# A helical minibinder against L-aspartate-beta-decarboxylase

## The starting design and its site

The starting design is a 63-residue helical minibinder that rests its first and third helices against L-aspartate-beta-decarboxylase from Pseudomonadota. Its pose and every effect on binding described here come from computation, not from experiment.

Target sequence: MDLEDNYKEACKRIIRERFNTLYENMGITVEEDKDRVDYYTLLELDTLGGKLYGDEFVEWFKASNKGKDFLFRLAHETGVILLPGKGFDVVHASVRVSLANLTHHEYELIGRETRRVLDEYFQEFMAQ

Starting binder: PPSPREVLTELIREIYRMYKNGASKEEIERMREKIRRVGERFPDDETVQQTVAGLLWLVDQLQ

Here is the predicted structure of the unmutated complex.
């Protein structure tokens, strides 16, 4: 009886560790939901951009349709293909990251490269 | 012989070049077929299948 419950708790701990690795490598503090059991997280690029750079950047980012560009660039920079998030028909850049099937290094890489690409978009915004 | 991950990584590089430089409809269709064939070769590898789905989505955006 306890073996199945212990397995489930070990899986949840691994998922939380991967979540933390991803966001820590972006340099962003995200509140953990203690009841989170999802095997993926959604990178809401406009929300992240708002936290990092403010609302004027977010308005520019949305008007510039950078979400598609981000998916191509992240794939190129990391070798990891991320899918558009649920509701991608809605105008916002939501990207799905699986927490079930990547290595620890890949979560570090995705986190760092996401921040790098967002920083590059910010530089483009500032130079306009 | 290259691993599935190595094959898919090379396809990512080709797709990114097509994104940056543009591609003809014929080039896009050839890439789509390459991606499908990788998926068919590794039908039980869930990581390959997820990557193939993502690559096909990226190729659809080239049009």
């Amino acid at each position: 009886m306890d073996l199945e419950d212990n397995y489930k708790e070990a899986c949840k701990r691994i998922i939380r560790e991967r979540f933390n690795t991803l966001y820590e490598n972006m340099g962003i503090t995200v509140e953990e939901d203690k009841d989170r059991v999802d095997y993926y997280t959604l990178l809401e690029l406009d929300t992240l951009g708002g936290k990092l750079y403010g609302d004027e950047f977010v308005e520019w980012f949305k008007a510039s349709n950078k979400g598609k560009d981000f998916l191509f660039r992240l794939a190129h920079e990391t070798g990891v293909i991320l899918l558009p998030g649920k509701g991608f028909d809605v105008v916002h850049a939501s990207v799905r990251v699986s927490l079930a099937n990547l290595t620890h290094h890949e979560y570090e890489l995705i986190g760092r490269e996401t921040r790098r690409v967002l920083d590059e978009y910010f530089q483009e915004f500032m130079a306009q | 012989p290259p691993s599935p991950r190595e094959v898919l990584t090379e396809l990512i590089r080709e797709i990114y070049r097509m994104y940056k430089n543009g591609a003809s409809k014929e080039e896009i269709e050839r890439m789509r077929e390459k991606i499908r064939r990788v998926g068919e070769r590794f039908p039980d590898d869930e990581t390959v299948q997820q990557t193939v789905a993502g690559l096909l989505w990226l190729v659809d955006q080239l049009q």

The site consists of a target helix, running through Lys68 to His76, and nearby loops. On binder helix 1, Ile12 lies against the target's Ala75, Gly79 and Ile81, while Ile15, Tyr16 and Tyr19 gather around its Phe72. Tyr16 also reaches target Arg73 and His76, Tyr19 hydrogen-bonds to target Asp69, and Arg5 forms a salt bridge with target Glu106.

On binder helix 3, Leu58, Gln61 and Leu62 also meet Phe72. Thr51 and Leu55 cover target Ile81, Trp57 rests on target Leu71 and Pro84, and Gln50 hydrogen-bonds to target Asn101.

Each candidate is compared with the parent sequence, meaning the best design up to that point. Residues numbered above 63 belong to the target, and lower numbers belong to the binder unless stated otherwise.

## Helix 3 and the surroundings of target Phe72

Versus the parent sequence, the A53P/L58A variant is predicted to be much the weaker binder. No reliable pose emerges, so its contacts are unknown. In the parent, Ala53 only grazes Leu83, whereas Leu58 sits against Leu71 and Phe72. Alanine would remove much of that nonpolar packing, and proline could distort helix 3.

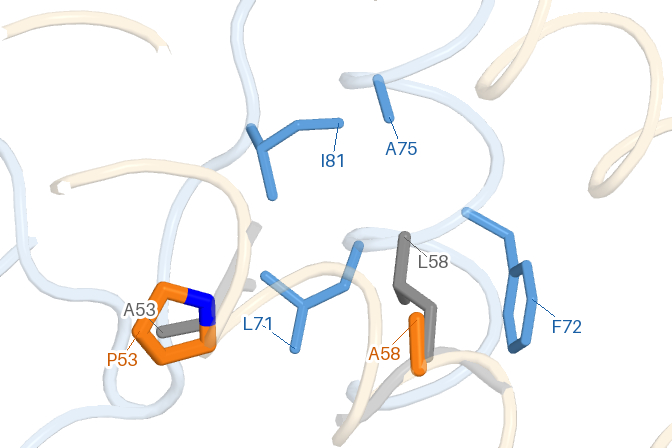
L58A and A53P are overlaid on the parent's pose near target Leu71, Phe72, Ala75 and Ile81, with old side chains gray, new ones orange and target residues blue. In every panel, a dashed line is a polar contact in that particular model; a bond that most other predictions lack is treated as absent in the text.

For R5E/Y19F/L58H, the predicted binding outlook is strongly negative, and the model cannot place the binder with confidence. Glu5 would face Glu106 with a like charge, Phe19 lacks the hydroxyl to bond with Asp69, and His58 brings a polar ring to a hydrophobic patch. Any of these could contribute.

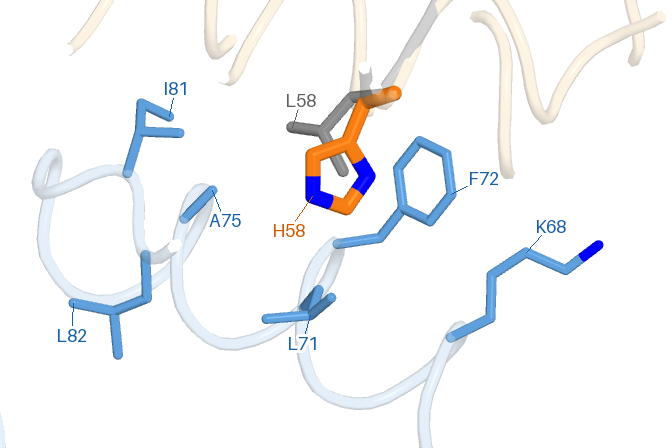
L58H is overlaid on the parent's pose among target Leu71, Phe72, Ala75 and Ile81.

Within the binder, the R5K/L55I/L58Q combination sharply decreases predicted affinity, leaving no dependable pose. Lys5 retains the charge that pairs with Glu106, and Ile55 remains a hydrophobic partner for Ile81. The polar amide of Gln58, replacing leucine beside Leu71 and Phe72, is therefore the likeliest cause, though it is not tested alone.

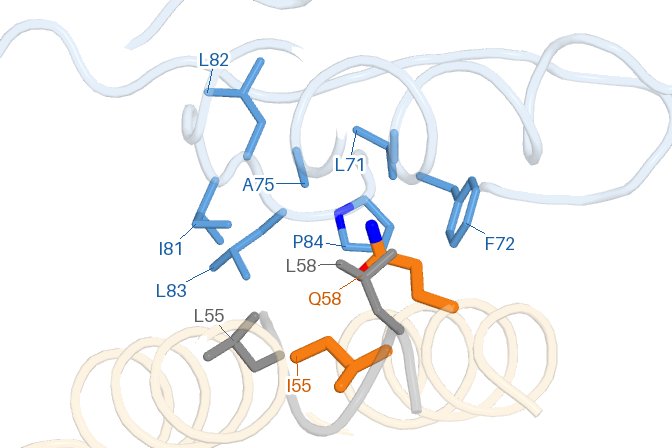
L58Q and L55I are shown with target Leu71, Phe72, Ile81 and Leu83.

Carrying Y19F, Q61E and L62D, the binder is expected to attach far less firmly. The model settles on no clear arrangement. All the replaced residues lie against Phe72 in the parent, and carboxylates at 61 and 62 would be costly to shield from water there. The Tyr19 hydroxyl is lost as well.

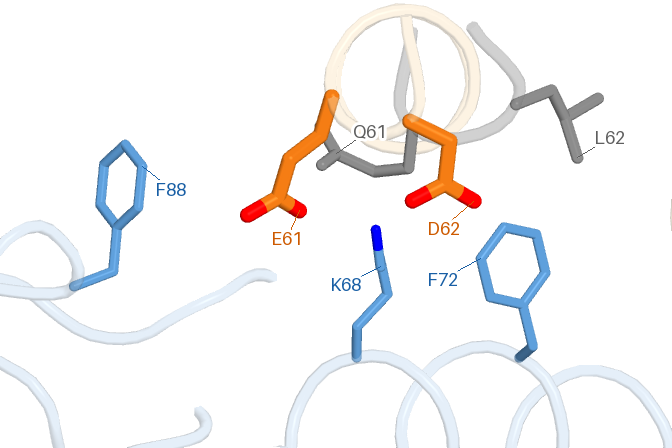
Q61E and L62D are overlaid on the parent's pose beside target Lys68, Phe72 and Phe88.

As a variant of the parent sequence, Q50S/W57Y is predicted to be about equally effective, and it is not retained. Ser50 gives up the hydrogen bond to Asn101 and only brushes Leu83. Tyr57 keeps tryptophan's contacts with Leu71 and Pro84, and Gln61 gains a backbone hydrogen bond with Lys68. Neither the Asn101 bond nor the larger ring seems essential.

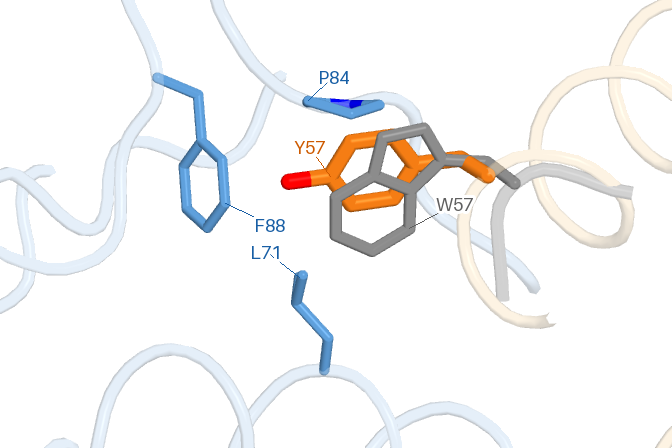
W57Y is shown beside target Leu71, Pro84 and Phe88.

Carrying T51K, W57Y and Q61L, the binder is predicted to be stronger than the parent sequence. Lys51 stays against Ile81, as threonine does, and adds a hydrogen bond to the backbone of Gly79. Lysine suits such a spot because its carbon chain can cover a hydrophobic residue while its tip reaches a polar group. Leu61 offers Phe72 a nonpolar side chain and trades packing on Lys68 for a backbone hydrogen bond, while Tyr57 keeps Pro84 but leaves Leu71.

Since W57Y also occurs in the preceding, neutral candidate, the gain may come from positions 51 and 61. This candidate becomes the parent sequence, with all three mutations carried forward.

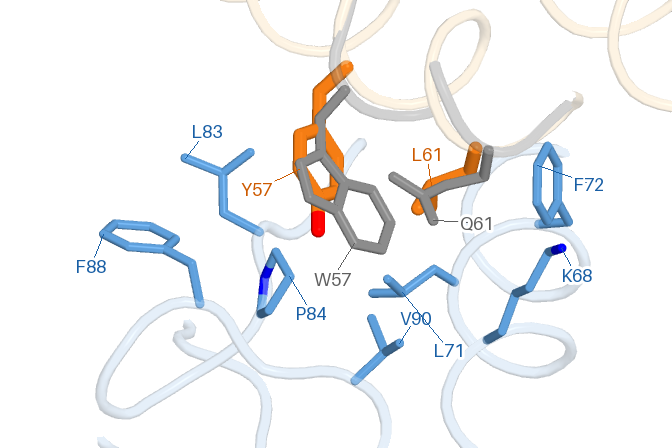
W57Y and Q61L are shown with target Lys68, Leu71, Phe72, Pro84 and Phe88.

## Helix 1 and its neighbours

Versus the new parent sequence, the I15P/L58Q/L61I variant is predicted to bind far more weakly, and its placement is unresolved. Ile15, Leu58 and Leu61 all meet Phe72 in the parent, where Leu58 now also touches Ile81. Proline may disrupt helix 1, and glutamine again puts a polar group amid this packing.

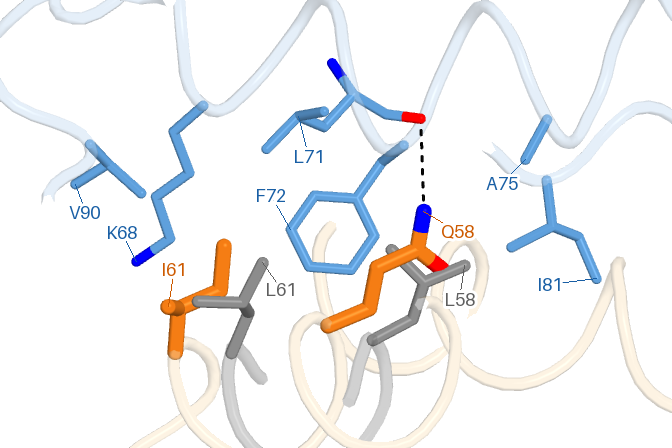
L61I and L58Q are shown with target Lys68, Leu71, Phe72 and Ile81.

For I12L/Y19H/D60S, the computed binding outlook is negative. Leu12 keeps isoleucine's contacts with Ala75, Gly79 and Ile81, and position 60 has no lasting target contact in either form. His19 still hydrogen-bonds to Asp69 and meets Phe72, but no longer packs against Asp69. Elsewhere, Tyr57 gains Leu71, while Lys51 loses its bond to Gly79 and Leu58 loses Ile81. These losses suggest that even conservative mutations can loosen the fit of the neighbouring helix.

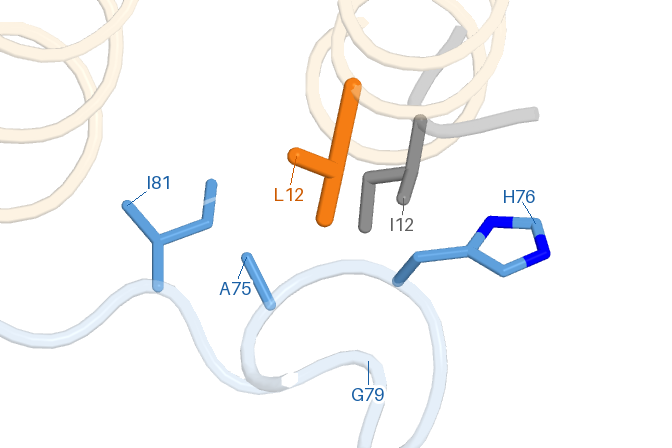
I12L is shown with target Ala75, His76, Gly79 and Ile81.

Within the binder, the Y16K/Q50N/G54S combination greatly decreases predicted affinity, and no trustworthy pose results. Lysine would replace a ring spanning Phe72, Arg73 and His76 with a positive charge near Arg73. Asn50 shortens the side chain that reaches Asn101, and Ser54 adds a hydroxyl where glycine skims Ile81 and Leu83. Their separate effects are unknown.

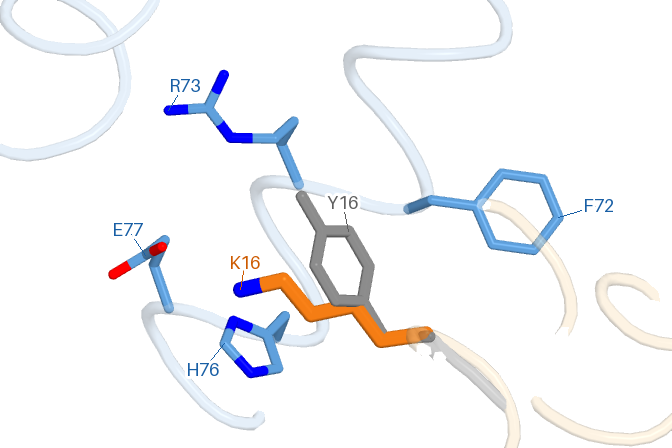
Y16K is overlaid on the parent's pose near target Phe72, Arg73, His76 and Glu77.

Carrying I12M, Y16F and L55K, the binder is expected to attach much less firmly, and it adopts a different pose. Met12 has no persistent contact, Phe16 lies on Phe122 and Met126, and Lys55 just grazes the target's own Lys51 and Leu52. In the parent, Ile12 and Leu55 both cover Ile81, so altering them together, one to a charged residue, may undermine the original site.

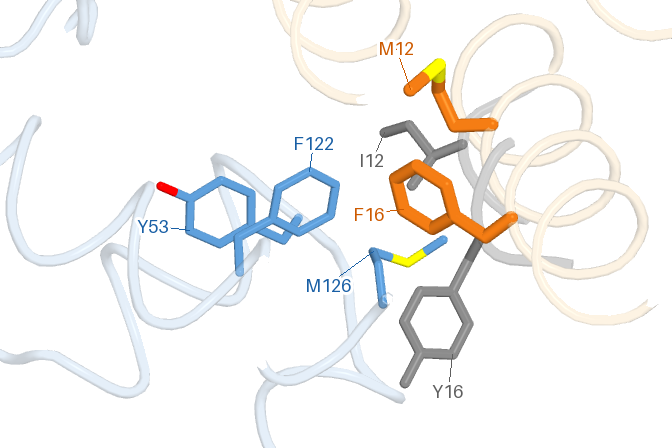
Y16F and I12M are shown near target Tyr53, Phe122 and Met126, with the parent binder overlaid on the new pose.

As a variant of the parent sequence, R17A/E40R is predicted to bind about equally well, and it is not kept. Neither position 17 on helix 1 nor position 40 on helix 2 steadily contacts the target before or after mutation, which plausibly explains why their charges matter little.

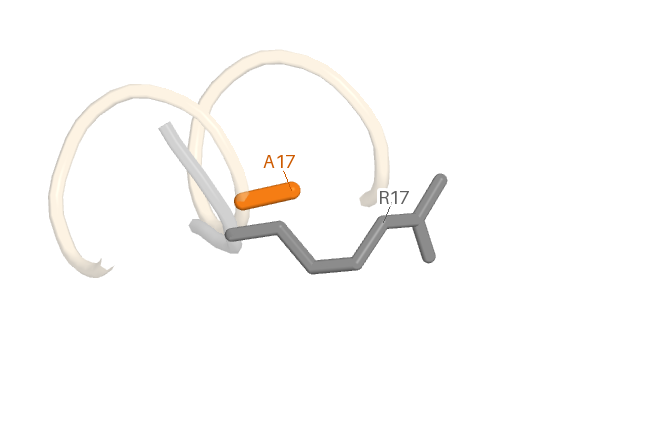
R17A is shown with no target residue close enough to be drawn.

Carrying Y19W, Q50P and L61I, the binder is predicted to be little different from the parent sequence, which stays in place. Trp19 preserves tyrosine's contacts with Asp69 and Phe72, including the hydrogen bond, and reaches Lys68. Ile61 retains leucine's interactions and also packs against Lys68. In addition, Ile12 meets His76 and Lys20 forms a salt bridge with Asp69. Pro50, however, loses Asn101 and finds no other partner, so gains and losses may cancel.

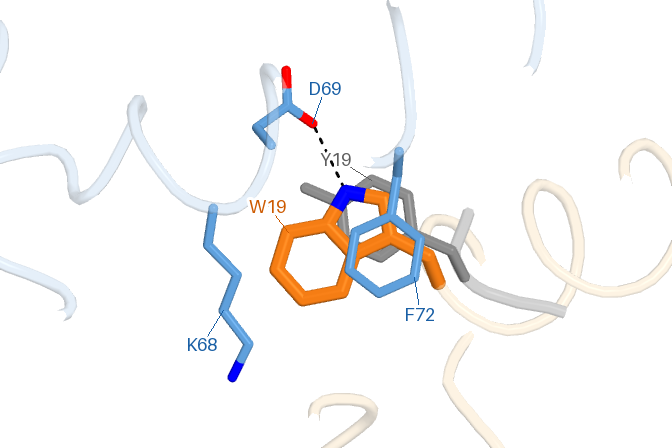
Y19W is shown with target Lys68, Asp69 and Phe72.

## The target loops and the adjoining helix

Versus the parent sequence, the Q50Y/Y57P variant is predicted to be the stronger binder. Tyr50 exchanges the hydrogen bond to Asn101 for packing against Leu102. Pro57 lies on Leu83, where tyrosine lay on Pro84, and Leu61 now reaches Phe88. Meanwhile Ile12 loses Gly79, Tyr16 loses Arg73, and Leu58 loses Ile81.

Proline usually strains a helix, but here its compact ring may let helix 3 settle against the hydrophobic loop residues. Neither mutation is tested alone, and both pass into the new parent sequence.

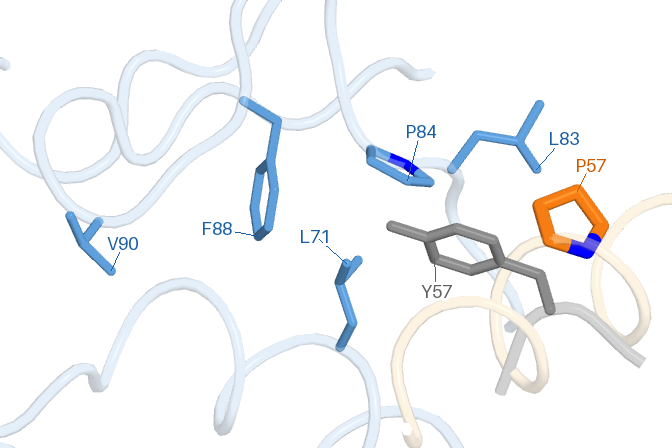
Y57P is shown with target Leu71, Leu83, Pro84 and Phe88.

For G54M/L55Y, the modelled binding outlook is strongly negative, with no credible pose. Gly54 lightly touches Ile81 and Leu83 in the parent, and Leu55 rests on Ile81. Enlarging both probably crowds a place where helix 3 runs close to the loop.

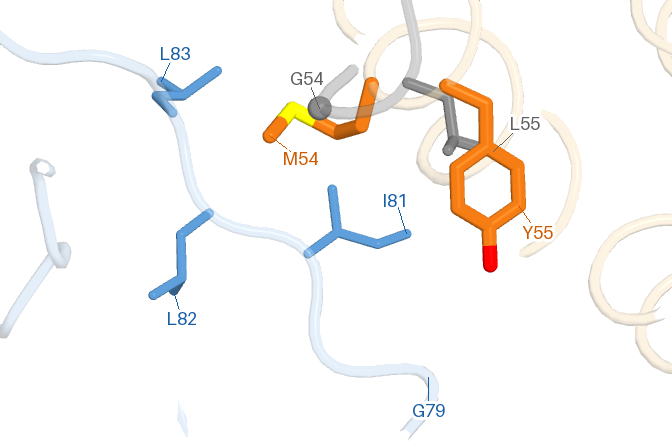
G54M and L55Y are shown beside target Gly79, Ile81, Leu82 and Leu83.

Within the binder, the Y50Q/P57F combination decreases predicted affinity. Gln50 recovers the Asn101 hydrogen bond at the expense of Leu102, and Phe57 leaves Leu83 for Leu71, Pro84 and Phe88. Ile12 regains Gly79 and Tyr16 regains Arg73, but Leu61 loses Phe88. This largely restores the earlier arrangement, supporting the Tyr50/Pro57 pair and showing that a wider spread of contacts need not score better.

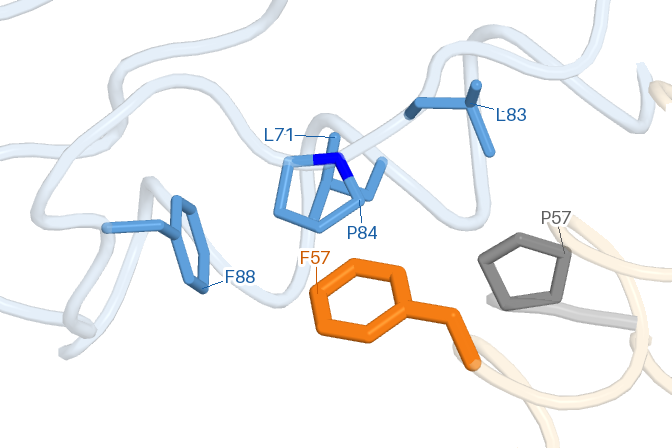
P57F is shown with target Leu71, Leu83, Pro84 and Phe88.

Carrying K51Y, L58E and L62H, the binder is expected to attach far less firmly, and its position on the target is uncertain. Tyrosine removes the lysine that bonds to Gly79. Glu58 would bury a charge against Leu71 and Phe72, and His62 makes another Phe72 partner more polar. The outcome matches that of the other candidates lacking Leu58.

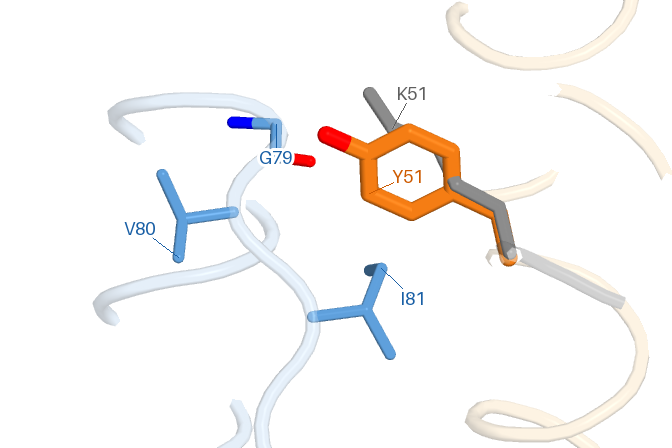
K51Y is overlaid on the parent's pose near target Gly79, Val80 and Ile81.

As a variant of the parent sequence, G54A/L62N is predicted to be about equally effective, and it is not adopted. Ala54 turns glycine's glancing contact into packing against Ile81 and Leu83, Asn62 stays against Phe72, and Tyr19 gains Lys68. A methyl group evidently fits at 54. Position 62, at the helix end, may be exposed enough to accept an amide, or the two effects may offset each other.

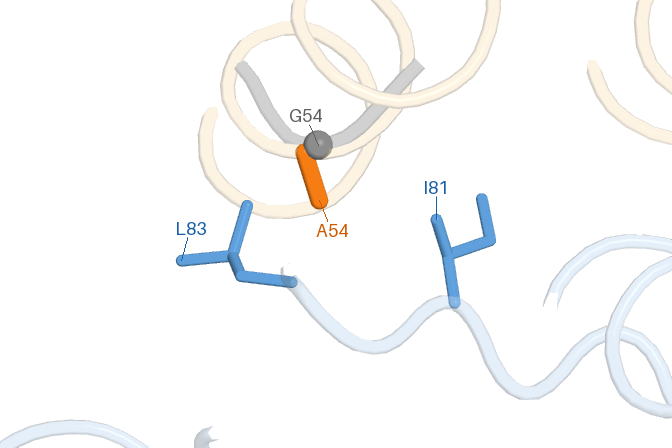
G54A is shown beside target Ile81 and Leu83.

Carrying Y16I and Y19W, the binder is predicted to be far weaker than the parent sequence, and no convincing pose is found. Trp19 is tolerated in an earlier background, so suspicion falls on Ile16, whose short, branched side chain may not span Phe72 and His76 as tyrosine does. A poor fit between the two mutations is also possible.

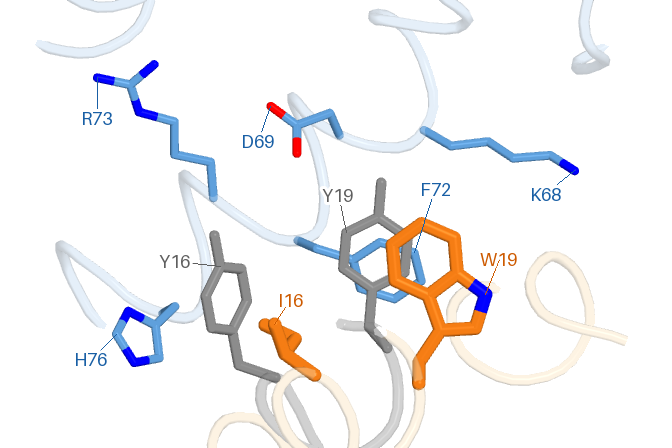
Y16I and Y19W are shown with target Asp69, Phe72, Arg73 and His76.

## The resulting interface

The best design carries Q50Y, T51K, W57P and Q61L relative to the start. It is predicted to bind far better than the starting design, and its interface is modelled with confidence.

Final binder: PPSPREVLTELIREIYRMYKNGASKEEIERMREKIRRVGERFPDDETVQYKVAGLLPLVDLLQ

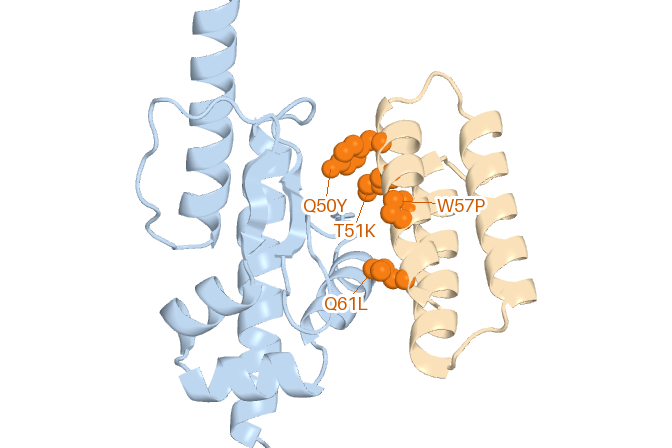
The whole final complex is shown with the target pale blue, the binder pale orange and the side chains that differ from the start as orange spheres.

The predictions favor a largely nonpolar collar around target Phe72, formed by binder Ile15, Tyr16, Tyr19, Leu58, Leu61 and Leu62, with Ile12 and Leu55 covering target Ile81. At the margins, they favor a ring at 19 that can hydrogen-bond to Asp69, Lys20 paired with that same aspartate, and Lys51 reaching the Gly79 backbone. Along the loops, they favor Tyr50 against Leu102 together with compact Pro57 against Leu83, while Leu61 extends to Pro84 and Phe88.

The predictions argue against shortening Leu58 or making it polar, replacing Tyr16 or Leu55, exceeding alanine's size at 54, and placing acidic side chains beside Phe72. Each of these cautions rests on combined mutations, so it is firmest where the pattern recurs, above all at Leu58.